The target is the SMC-Scp complex subunit ScpB from an unclassified Candidatus Bathyarchaeota.

Target sequence: MTVQDRKQIKLSELEAALYSAGHPINREDIMQALGSRSEKMVLRYVEELASKLRARGGALEVKTLTGNRVVMQLKPEYGKMVRQFTNRPLLTVGPLKTLGYIAYNQPIEQTQVLDYRGVHIYTQLRLLEDMALIVRERNEKGIIIKTTPFFADYFDLSHDPEKSRTQIIELFSNLHPELMARD

Starting binder, a 66-residue minibinder and the first baseline: MSERQIILGIVLLLFYAEDVAKENADDEEEKKRMKEIIKKIIRAFEDEVGKEFADEAIEDVEKIFS

Predicted structure:
Amino acid sequence: MTVQDRKQIKLSELEAALYSAGHPINREDIMQALGSRSEKMVLRYVEELASKLRARGGALEVKTLTGNRVVMQLKPEYGKMVRQFTNRPLLTVGPLKTLGYIAYNQPIEQTQVLDYRGVHIYTQLRLLEDMALIVRERNEKGIIIKTTPFFADYFDLSHDPEKSRTQIIELFSNLHPELMARD
Amino acid sequence: MSERQIILGIVLLLFYAEDVAKENADDEEEKKRMKEIIKKIIRAFEDEVGKEFADEAIEDVEKIFS
């Protein structure tokens, strides 16, 4: 087996992992999947796969996100064309409610999220963080939670938190008029 | 609105449902009326958000008003 053959096997394994996940995965999980202890080598494989997909000109791209996450996804120009096949949400209602609460109230202390959401919140926060939808920043007084640029891209919201909050309010208002009409 | 934005809007509707259930804790008729209205709104978006999500959201509404 040549060095080039081994490299191609690793690139194929990376592609398989990203495809099968269907959401962002962290670098450590990629290292485990590839059987690599070298973070530097994993980064090189990710960059090479991304470059090959870009050069090929297909519908897929590989992106590196905040929090050392990597995702394989459709290029934006194909999202509309395939809408009928992609109606399934990435998350269930529980984690989505937690995410929505964070998005509306960010920057928010983790204790405040716990007070509102209650049971199983730590599991949901870990899931959201692993999916690169939030970041948690520890300081001496606690943990502050915010959404990420990937969250904004995923929901087609502004990267500016104040504009994003306004957009979120408008989403509810579009549903809310029917409730007002029934008064 | 994109499908994902509609999903986020439904999440906000579930928060509204929680507030309505609390505000009307002693009024079973109003709770039932509002529950059915909120479920109807969610069903109207079933094609956009998918049956599985819509069903799950409706189940959450039932739990909220129980």
């Amino acid at each position: 087996m040549t060095v080039q053959d081994r490299k191609q096997i690793k690139l194929s394994e990376l592609e398989a992992a990203l495809y099968s996940a269907g959401h962002p995965i962290n670098r450590e999980d990629i290292m485990q999947a590839l059987g690599s202890r070298s973070e530097k080598m994993v980064l090189r494989y990710v960059e090479e796969l991304a470059s090959k997909l870009r050069a090929r000109g297909g519908a897929l791209e590989v992106k590196t996100l905040t929090g050392n996450r990597v995702v394989m996804q459709l290029k934006p120009e194909y999202g509309k064309m395939v809408r009928q096949f992609t109606n399934r949400p990435l998350l269930t209602v529980g984690p989505l409610k937690t995410l929505g609460y964070i998005a509306y109230n960010q920057p928010i202390e983790q204790t405040q999220v716990l007070d509102y959401r209650g049971v199983h919140i730590y599991t949901q926060l870990r899931l959201l963080e692993d999916m690169a939808l939030i970041v948690r920043e520890r300081n001496e007084k606690g943990i502050i939670i915010k959404t990420t640029p990937f969250f904004a891209d995923y929901f087609d919201l502004s990267h500016d938190p104040e504009k994003s909050r306004t957009q979120i309010i408008e989403l509810f208002s579009n549903l809310h008029p029917e409730l007002m009409a029934r008064d | 609105m994109s499908e994902r934005q509609i999903i986020l809007g439904i999440v906000l509707l579930l928060f509204y449902a929680e507030d309505v259930a609390k505000e009307n804790a002693d009024d079973e008729e109003e709770k039932k009326r509002m529950k059915e209205i909120i479920k109807k709104i969610i069903r109207a978006f079933e094609d956009e958000v998918g049956k599985e999500f819509a069903d799950e959201a409706i189940e959450d509404v039932e739990k909220i008003f129980s």

Every structure and every verdict below comes from computation; no binding has been measured.

## Candidate 1: E3Q + Y16N

We are deciding which designs to keep: should the binder with E3Q + Y16N bind the target worse than the baseline?

Result: Yes, it is predicted to bind worse, so the baseline stays as it was. Both positions are on the binder's helix 1. Glu3 forms a salt bridge with the target's Arg83; Gln3 has no charge and hydrogen-bonds to Asn87 instead. Tyr16 lies against Phe172 and Leu179, while Asn16 keeps only Phe172. A small polar side chain probably suits this greasy patch poorly, though the pair was tested together and the blame can't be divided.

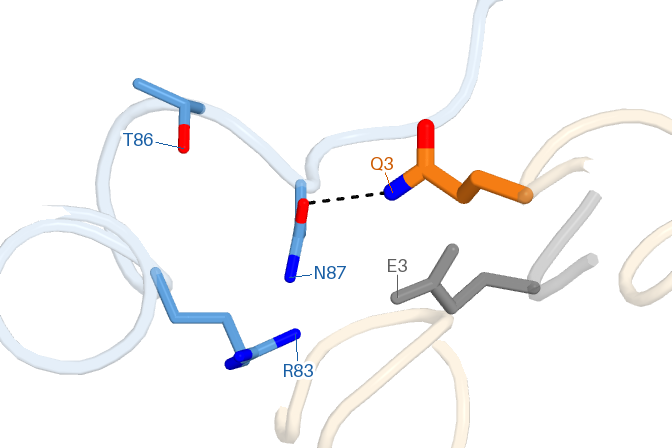
Close-up of E3Q, with the old side chain in gray, the new one in orange and target residues Arg83, Thr86 and Asn87 in blue. The close-ups each come from a single predicted structure, whose polar contacts are dashed; some don't hold up in repeat predictions, and the text doesn't count them.

## Candidate 2: R4N + E18A

What does R4N + E18A do to the binder's affinity for the target?

Result: It lowers it by a wide margin, according to the prediction, and the baseline is kept. Arg4, on helix 1, hydrogen-bonds to the backbone of Tyr154 and covers Tyr154 and Phe155. Further along the helix, Glu18 pairs with Lys97 and hydrogen-bonds to Tyr116. Ala18 holds nothing steadily. The whole binder also shifts in the model, leaving Asn4 near Leu91 and Leu96 and breaking the Glu3 salt bridge with Arg83. Losing the charge opposite Lys97 probably hurts, but the shift blurs each substitution's share.

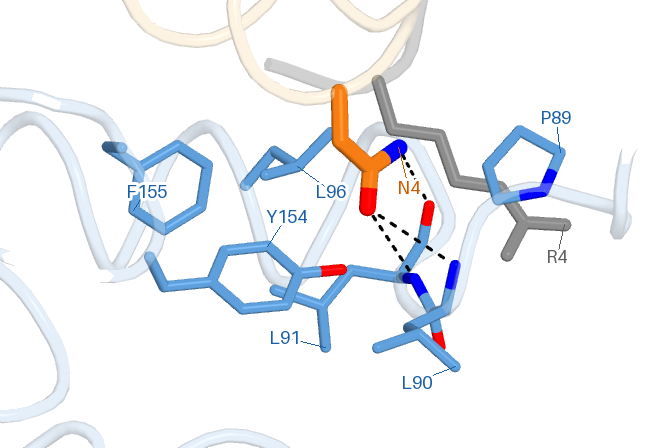
Close-up of R4N, with the old binder laid onto the new pose, near target residues Tyr154, Phe155, Leu91 and Leu96.

## Candidate 3: I10W + Y16I

Is I10W + Y16I expected to increase the binder's affinity for the target?

Result: No; a large decrease is expected, and the baseline doesn't change. Residue 10 only grazes the target's Leu175, as isoleucine or as tryptophan. At position 16, Tyr touches Phe172 and Leu179, whereas Ile reaches only Phe172. Ile is greasy but not aromatic, and it covers less surface, which may be part of the problem. Elsewhere, Arg4 loses its hydrogen bond to the Tyr154 backbone and Phe53 loses Val93, so the damage isn't confined to the substituted positions.

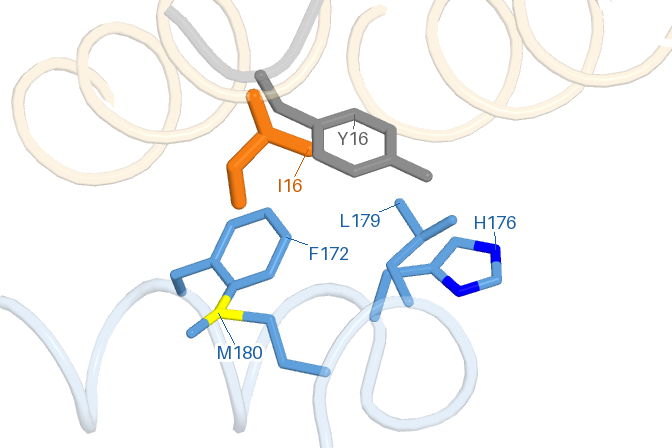
Close-up of Y16I beside target residues Phe172, His176, Leu179 and Met180.

## Candidate 4: I7P + E52D

Would the I7P + E52D candidate bind the target weaker than the baseline, or stronger?

Result: Weaker, most likely, by the model's estimate, so the baseline carries on. Ile7, on helix 1, rests against Leu96; Pro7 sits against Pro89 instead. On helix 3, Glu52 has a salt bridge with Arg88 that the shorter Asp52 doesn't keep. Arg4 also loses Phe155, and Leu12 and Leu13 both lose Phe172. Proline fits poorly inside a helix, which could explain why neighbors along helix 1 lose their hold, but this pair alone can't prove it.

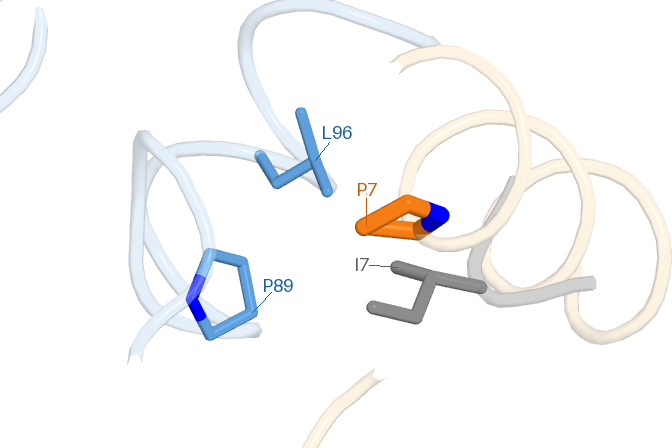
Close-up of I7P beside target residues Pro89 and Leu96.

## Candidate 5: E18Q + K40Y

Any binding benefit from E18Q + K40Y?

Result: None is predicted. The pair is a serious liability, and the baseline is retained. Gln18 still hydrogen-bonds to Tyr116, as Glu18 does, but it is neutral and the salt bridge with Lys97 is gone. Lys40, on helix 2, has no steady contact with the target, and Tyr40 does little more than graze Arg182. The lost negative charge facing Lys97 is the likeliest cause, although K40Y hasn't been ruled out.

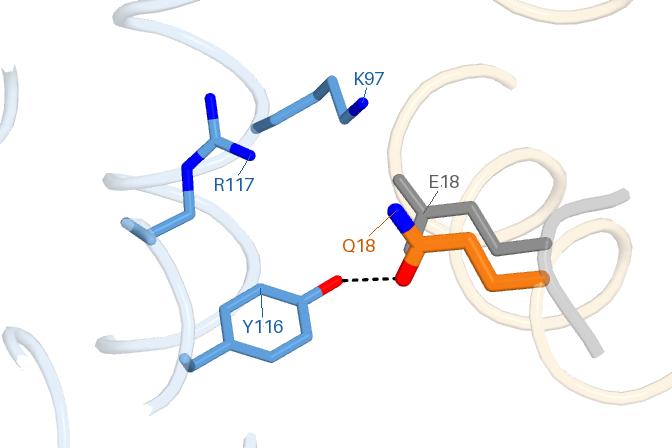
Close-up of E18Q beside target residues Lys97, Tyr116 and Arg117.

## Candidate 6: Q5L + G50H

What happens to binding of the target when the binder carries Q5L + G50H?

Result: Binding probably deteriorates, so the baseline remains. Gln5, on helix 1, touches Leu171 and hydrogen-bonds to the backbone of Phe155 and Asp156. Leu5 keeps the Leu171 contact but can't make those hydrogen bonds. Gly50, in a loop, barely meets Asn87, while His50 settles against Pro89. The new contact doesn't rescue the candidate, and the missing polar group at position 5 is a reasonable suspect.

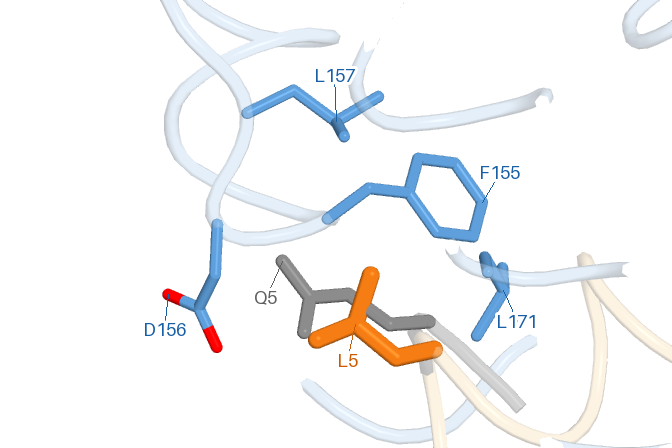
Close-up of Q5L beside target residues Phe155, Asp156, Leu157 and Leu171.

## Candidate 7: I41Y + D60Q

Should the I41Y + D60Q candidate bind the target worse than the baseline?

Result: Yes, worse than the baseline, by prediction, and the baseline holds its place. On helix 2, Ile41 touches Glu178 and Leu179. Tyr41 keeps both, adds His176 and hydrogen-bonds to Glu178. On helix 3, Asp60 has a salt bridge with Lys97 and lies against Val93; the neutral Gln60 only brushes the two. Losing that negative charge may outweigh the extra contacts at position 41, though neither substitution was tried alone.

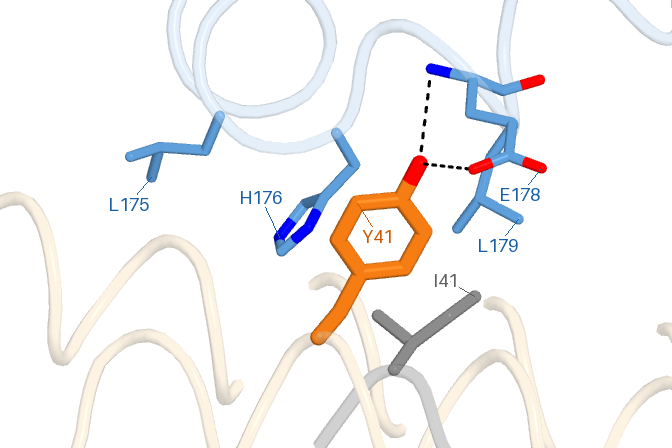
Close-up of I41Y beside target residues Leu175, His176, Glu178 and Leu179.

## Candidate 8: V11L + F53G

What does V11L + F53G do to the binder's affinity for the target?

Result: It is predicted to lower it sharply, and the baseline stands. Val11, on helix 1, covers Leu96 and Lys97. Phe53, on helix 3, covers Pro89, Val93 and Leu96. The model doesn't settle on a reliable position for either replacement, so there are no new contacts to interpret. Glycine has no side chain to fill the space left by Phe53, a plausible source of much of the loss, but Leu11 may contribute too.

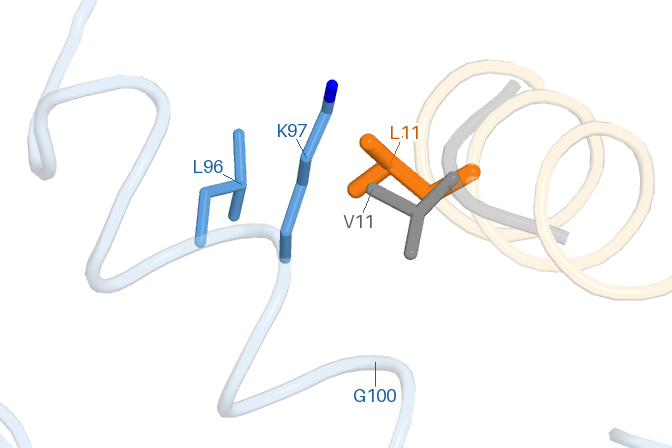
Close-up of V11L beside target residues Leu96, Lys97 and Gly100.

## Candidate 9: L13I + D47S

Is L13I + D47S expected to increase the binder's affinity for the target?

Result: No; no real change is expected, and the baseline is left alone. Leu13, on helix 1, rests against Phe172, and Ile13 does the same while also reaching Leu175. Asp47, on helix 2, has no steady partner on the target, and Ser47 merely skims Arg83. Leu and Ile are similar in size and equally greasy, which fits a level result.

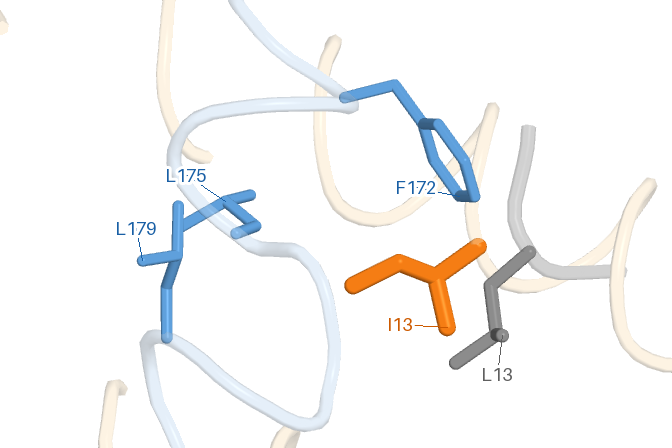
Close-up of L13I beside target residues Phe172, Leu175 and Leu179.

## Candidate 10: I41V + E52D

Would the I41V + E52D candidate bind the target weaker than the baseline, or stronger?

Result: Probably neither; the two are predicted to be roughly equal, and the baseline is kept. Ile41 touches Glu178 and Leu179, while the smaller Val41 meets Met180. Asp52 again loses the salt bridge with Arg88 and just reaches Asn87. Meanwhile Leu13, Tyr16 and Ile37 gain contact with Pro177, though Tyr16 gives up Leu179. These gains may offset the losses. Since E52D is tolerated here, I7P looks the more likely culprit in Candidate 4.

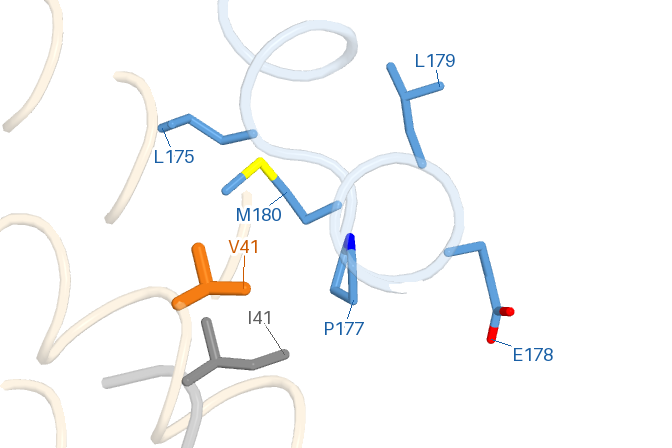
Close-up of I41V beside target residues Leu175, Pro177, Glu178, Leu179 and Met180.

## Candidate 11: E3R + R4K

Any binding benefit from E3R + R4K?

Result: None is predicted. It's a liability, and the baseline doesn't move. Glu3 pairs with Arg83; Arg3, now positive, turns to Asn87 and hydrogen-bonds to its backbone. Lys4 still covers Tyr154 and Phe155, as Arg4 does, but loses the hydrogen bond to the Tyr154 backbone. Ile7 also loses Leu96. Swapping a negative charge for a positive one near Arg83 is probably unhelpful, though R4K may share the cost.

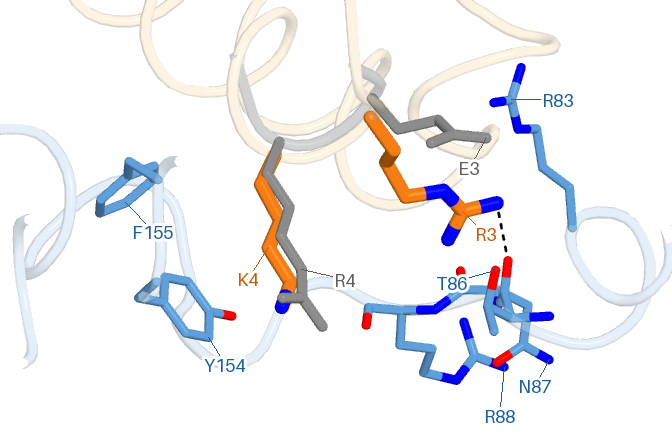
Close-up of E3R + R4K beside target residues Arg83, Asn87, Arg88, Tyr154 and Phe155.

## Candidate 12: V11I + A57I

What happens to binding of the target when the binder carries V11I + A57I?

Result: Binding probably deteriorates, and the baseline persists. Ile11 keeps Val11's contacts with Leu96 and Lys97. On helix 3, residue 57 only skims Val93 before and after. The changes appear elsewhere: Glu18 loses its salt bridge with Lys97, Phe53 loses Leu96 and Glu56 loses Thr92, while Leu12 gains Tyr104. The larger Ile57 may crowd its surroundings, but the contacts don't settle which substitution is responsible.

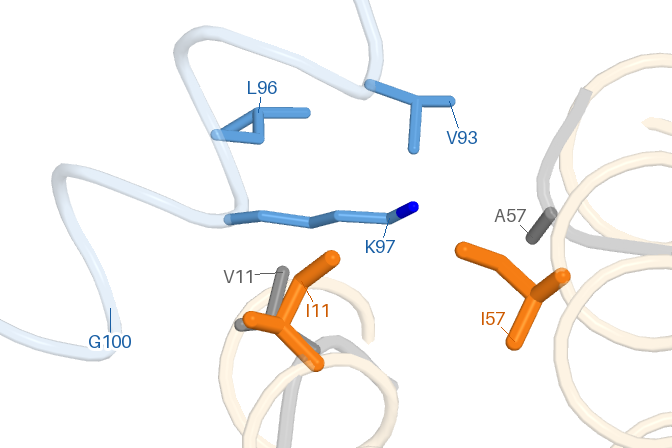
Close-up of V11I + A57I beside target residues Val93, Leu96, Lys97 and Gly100.

## Candidate 13: Q5L + K40G

Should the Q5L + K40G candidate bind the target worse than the baseline?

Result: Yes, worse, by prediction, and the baseline continues. As in Candidate 6, Leu5 stays against Leu171 but loses Gln5's hydrogen bonds to the backbone of Phe155 and Asp156. Position 40 has no steady target contact with either residue. Q5L has now appeared with two different partners and fared worse both times, which strengthens the case that a polar side chain matters here.

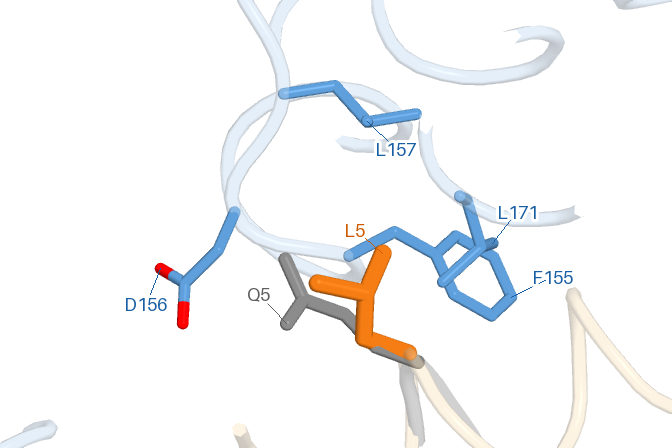
Close-up of Q5L beside target residues Phe155, Asp156, Leu157 and Leu171.

## Candidate 14: E3R + Q5E

What does E3R + Q5E do to the binder's affinity for the target?

Result: It lowers it substantially in the prediction, so the baseline is unchanged. Arg3 replaces the salt bridge with Arg83 by a positive charge close to Arg88. Glu5 loses Gln5's backbone hydrogen bonds and its contact with Leu171, and places a negative charge close to Asp156. Like charges repel, so both substitutions plausibly hurt, in proportions this candidate can't reveal.

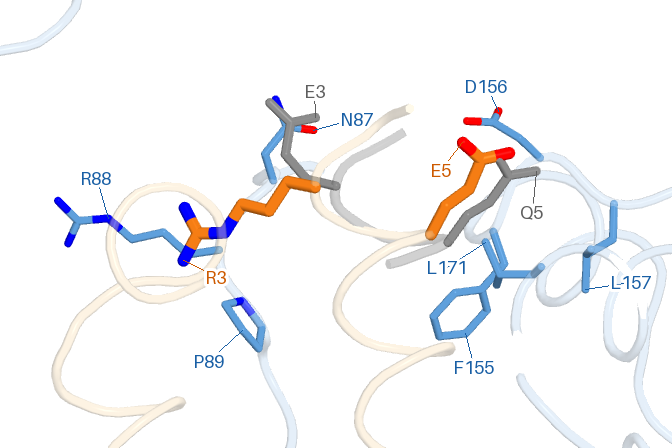
Close-up of E3R + Q5E beside target residues Arg88, Asp156 and Leu171.

## Candidate 15: V11I + F15L

Is V11I + F15L expected to increase the binder's affinity for the target?

Result: Yes, an increase is expected, and both substitutions carry forward into a new baseline. Ile11 keeps Leu96 and Lys97 and adds Val93. Leu15 keeps Phe15's contacts with Lys97, Tyr101 and Tyr116 but drops Gly100, and Ile7 loses Leu96. With contacts both won and lost, the list doesn't plainly explain the gain. V11I did not help alongside A57I, so it may depend on its company.

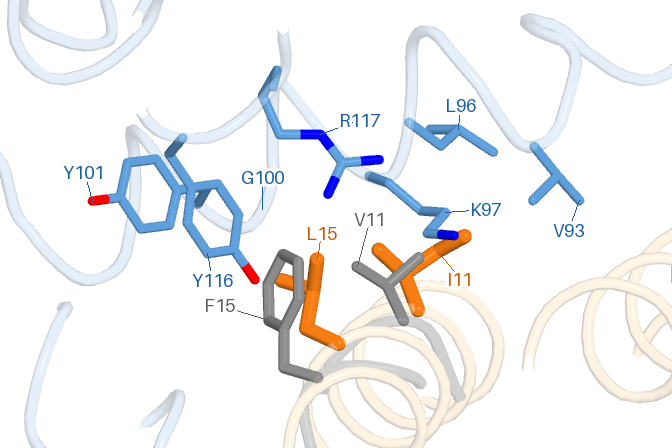
Close-up of V11I + F15L beside target residues Val93, Lys97, Gly100, Tyr101 and Tyr116.

## Candidate 16: L12M + Y16W

Would the L12M + Y16W candidate bind the target weaker than the baseline, or stronger?

Result: Stronger, most likely, by prediction, and both substitutions join Ile11 and Leu15 in the new baseline. Leu12 touches Ile168 and Phe172; Met12 keeps both and adds Gly100 and Tyr104. Trp16 holds the same two residues as Tyr16, Phe172 and Leu179. Leu8 also gains Ile168 and Ile41 gains Leu175, while Met1 loses Leu175. Met's longer, flexible side chain may account for some of the improvement, but Trp16 arrived with it.

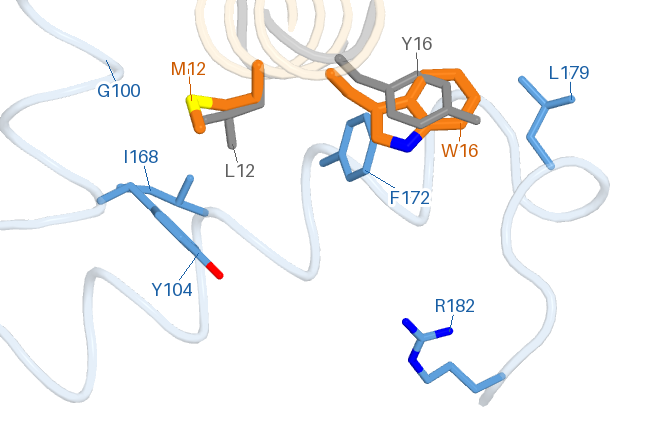
Close-up of L12M + Y16W beside target residues Gly100, Tyr104, Ile168, Phe172 and Leu179.

## Candidate 17: I11V + W16Y

Any binding benefit from I11V + W16Y?

Result: No benefit and no harm is predicted, so the baseline keeps Ile11 and Trp16. Both substitutions restore the starting residues. Val11 loses Val93 but keeps Leu96 and Lys97. Tyr16 keeps Phe172 and loses Leu179, and Ile41 loses His176. Tyr and Trp are both aromatic, which may be why position 16 accepts either.

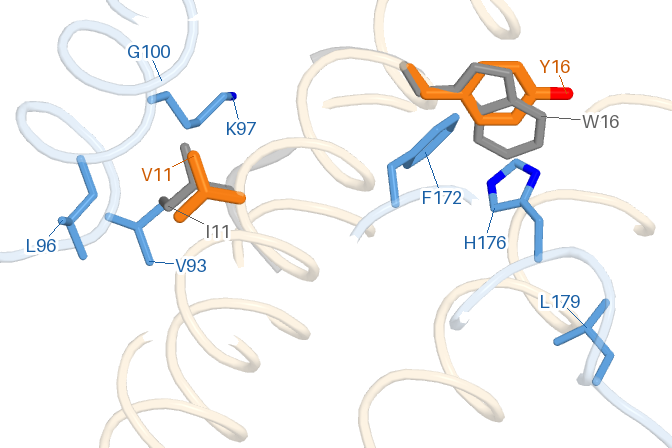
Close-up of I11V + W16Y beside target residues Val93, Leu96, Lys97, Phe172 and Leu179.

## The overall best

The best design is the one from Candidate 16, carrying V11I, L12M, F15L and Y16W. It is predicted to bind far better than the starting binder.

Final binder: MSERQIILGIIMLLLWAEDVAKENADDEEEKKRMKEIIKKIIRAFEDEVGKEFADEAIEDVEKIFS

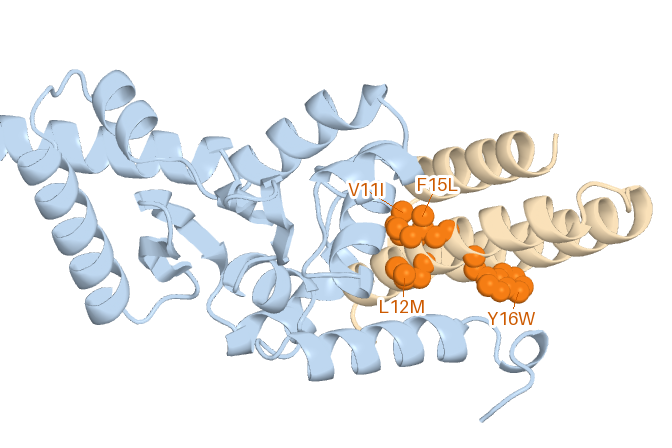
The whole final complex, with the target in pale blue, the binder in pale orange and the side chains that differ from the start as orange spheres.

## What this target wants from a binder

The predictions favor a greasy face on helix 1, set against the target's helices. Position 16 wants an aromatic: Trp and Tyr come out level, while candidates with Asn or Ile fall behind. Position 12 may reward a long, flexible Met. Positions 11 and 15 accept Ile and Leu, and position 13 takes Leu or Ile.

Around that face, polar groups need to be specific. Position 18 should stay Glu, facing Lys97, since both candidates that replaced it fell far behind. Asp60 probably helps with the same lysine. Position 5 favors Gln, which reaches the backbone of Phe155 and Asp156; Leu and Glu both accompany losses. Arg4 looks worth keeping for Tyr154 and Phe155, on thinner evidence.

On helix 3, Phe53 likely matters for covering Pro89 and Val93, while Glu52 tolerates Asp in one pairing. On helix 2, Ile41 can become Val at no clear cost.

What to avoid is a positive charge at position 3, near Arg83 and Arg88, a negative one at position 5, near Asp156, and probably proline within helix 1 or extra bulk at position 57. Most substitutions were tested in pairs, so these are leanings to check one at a time.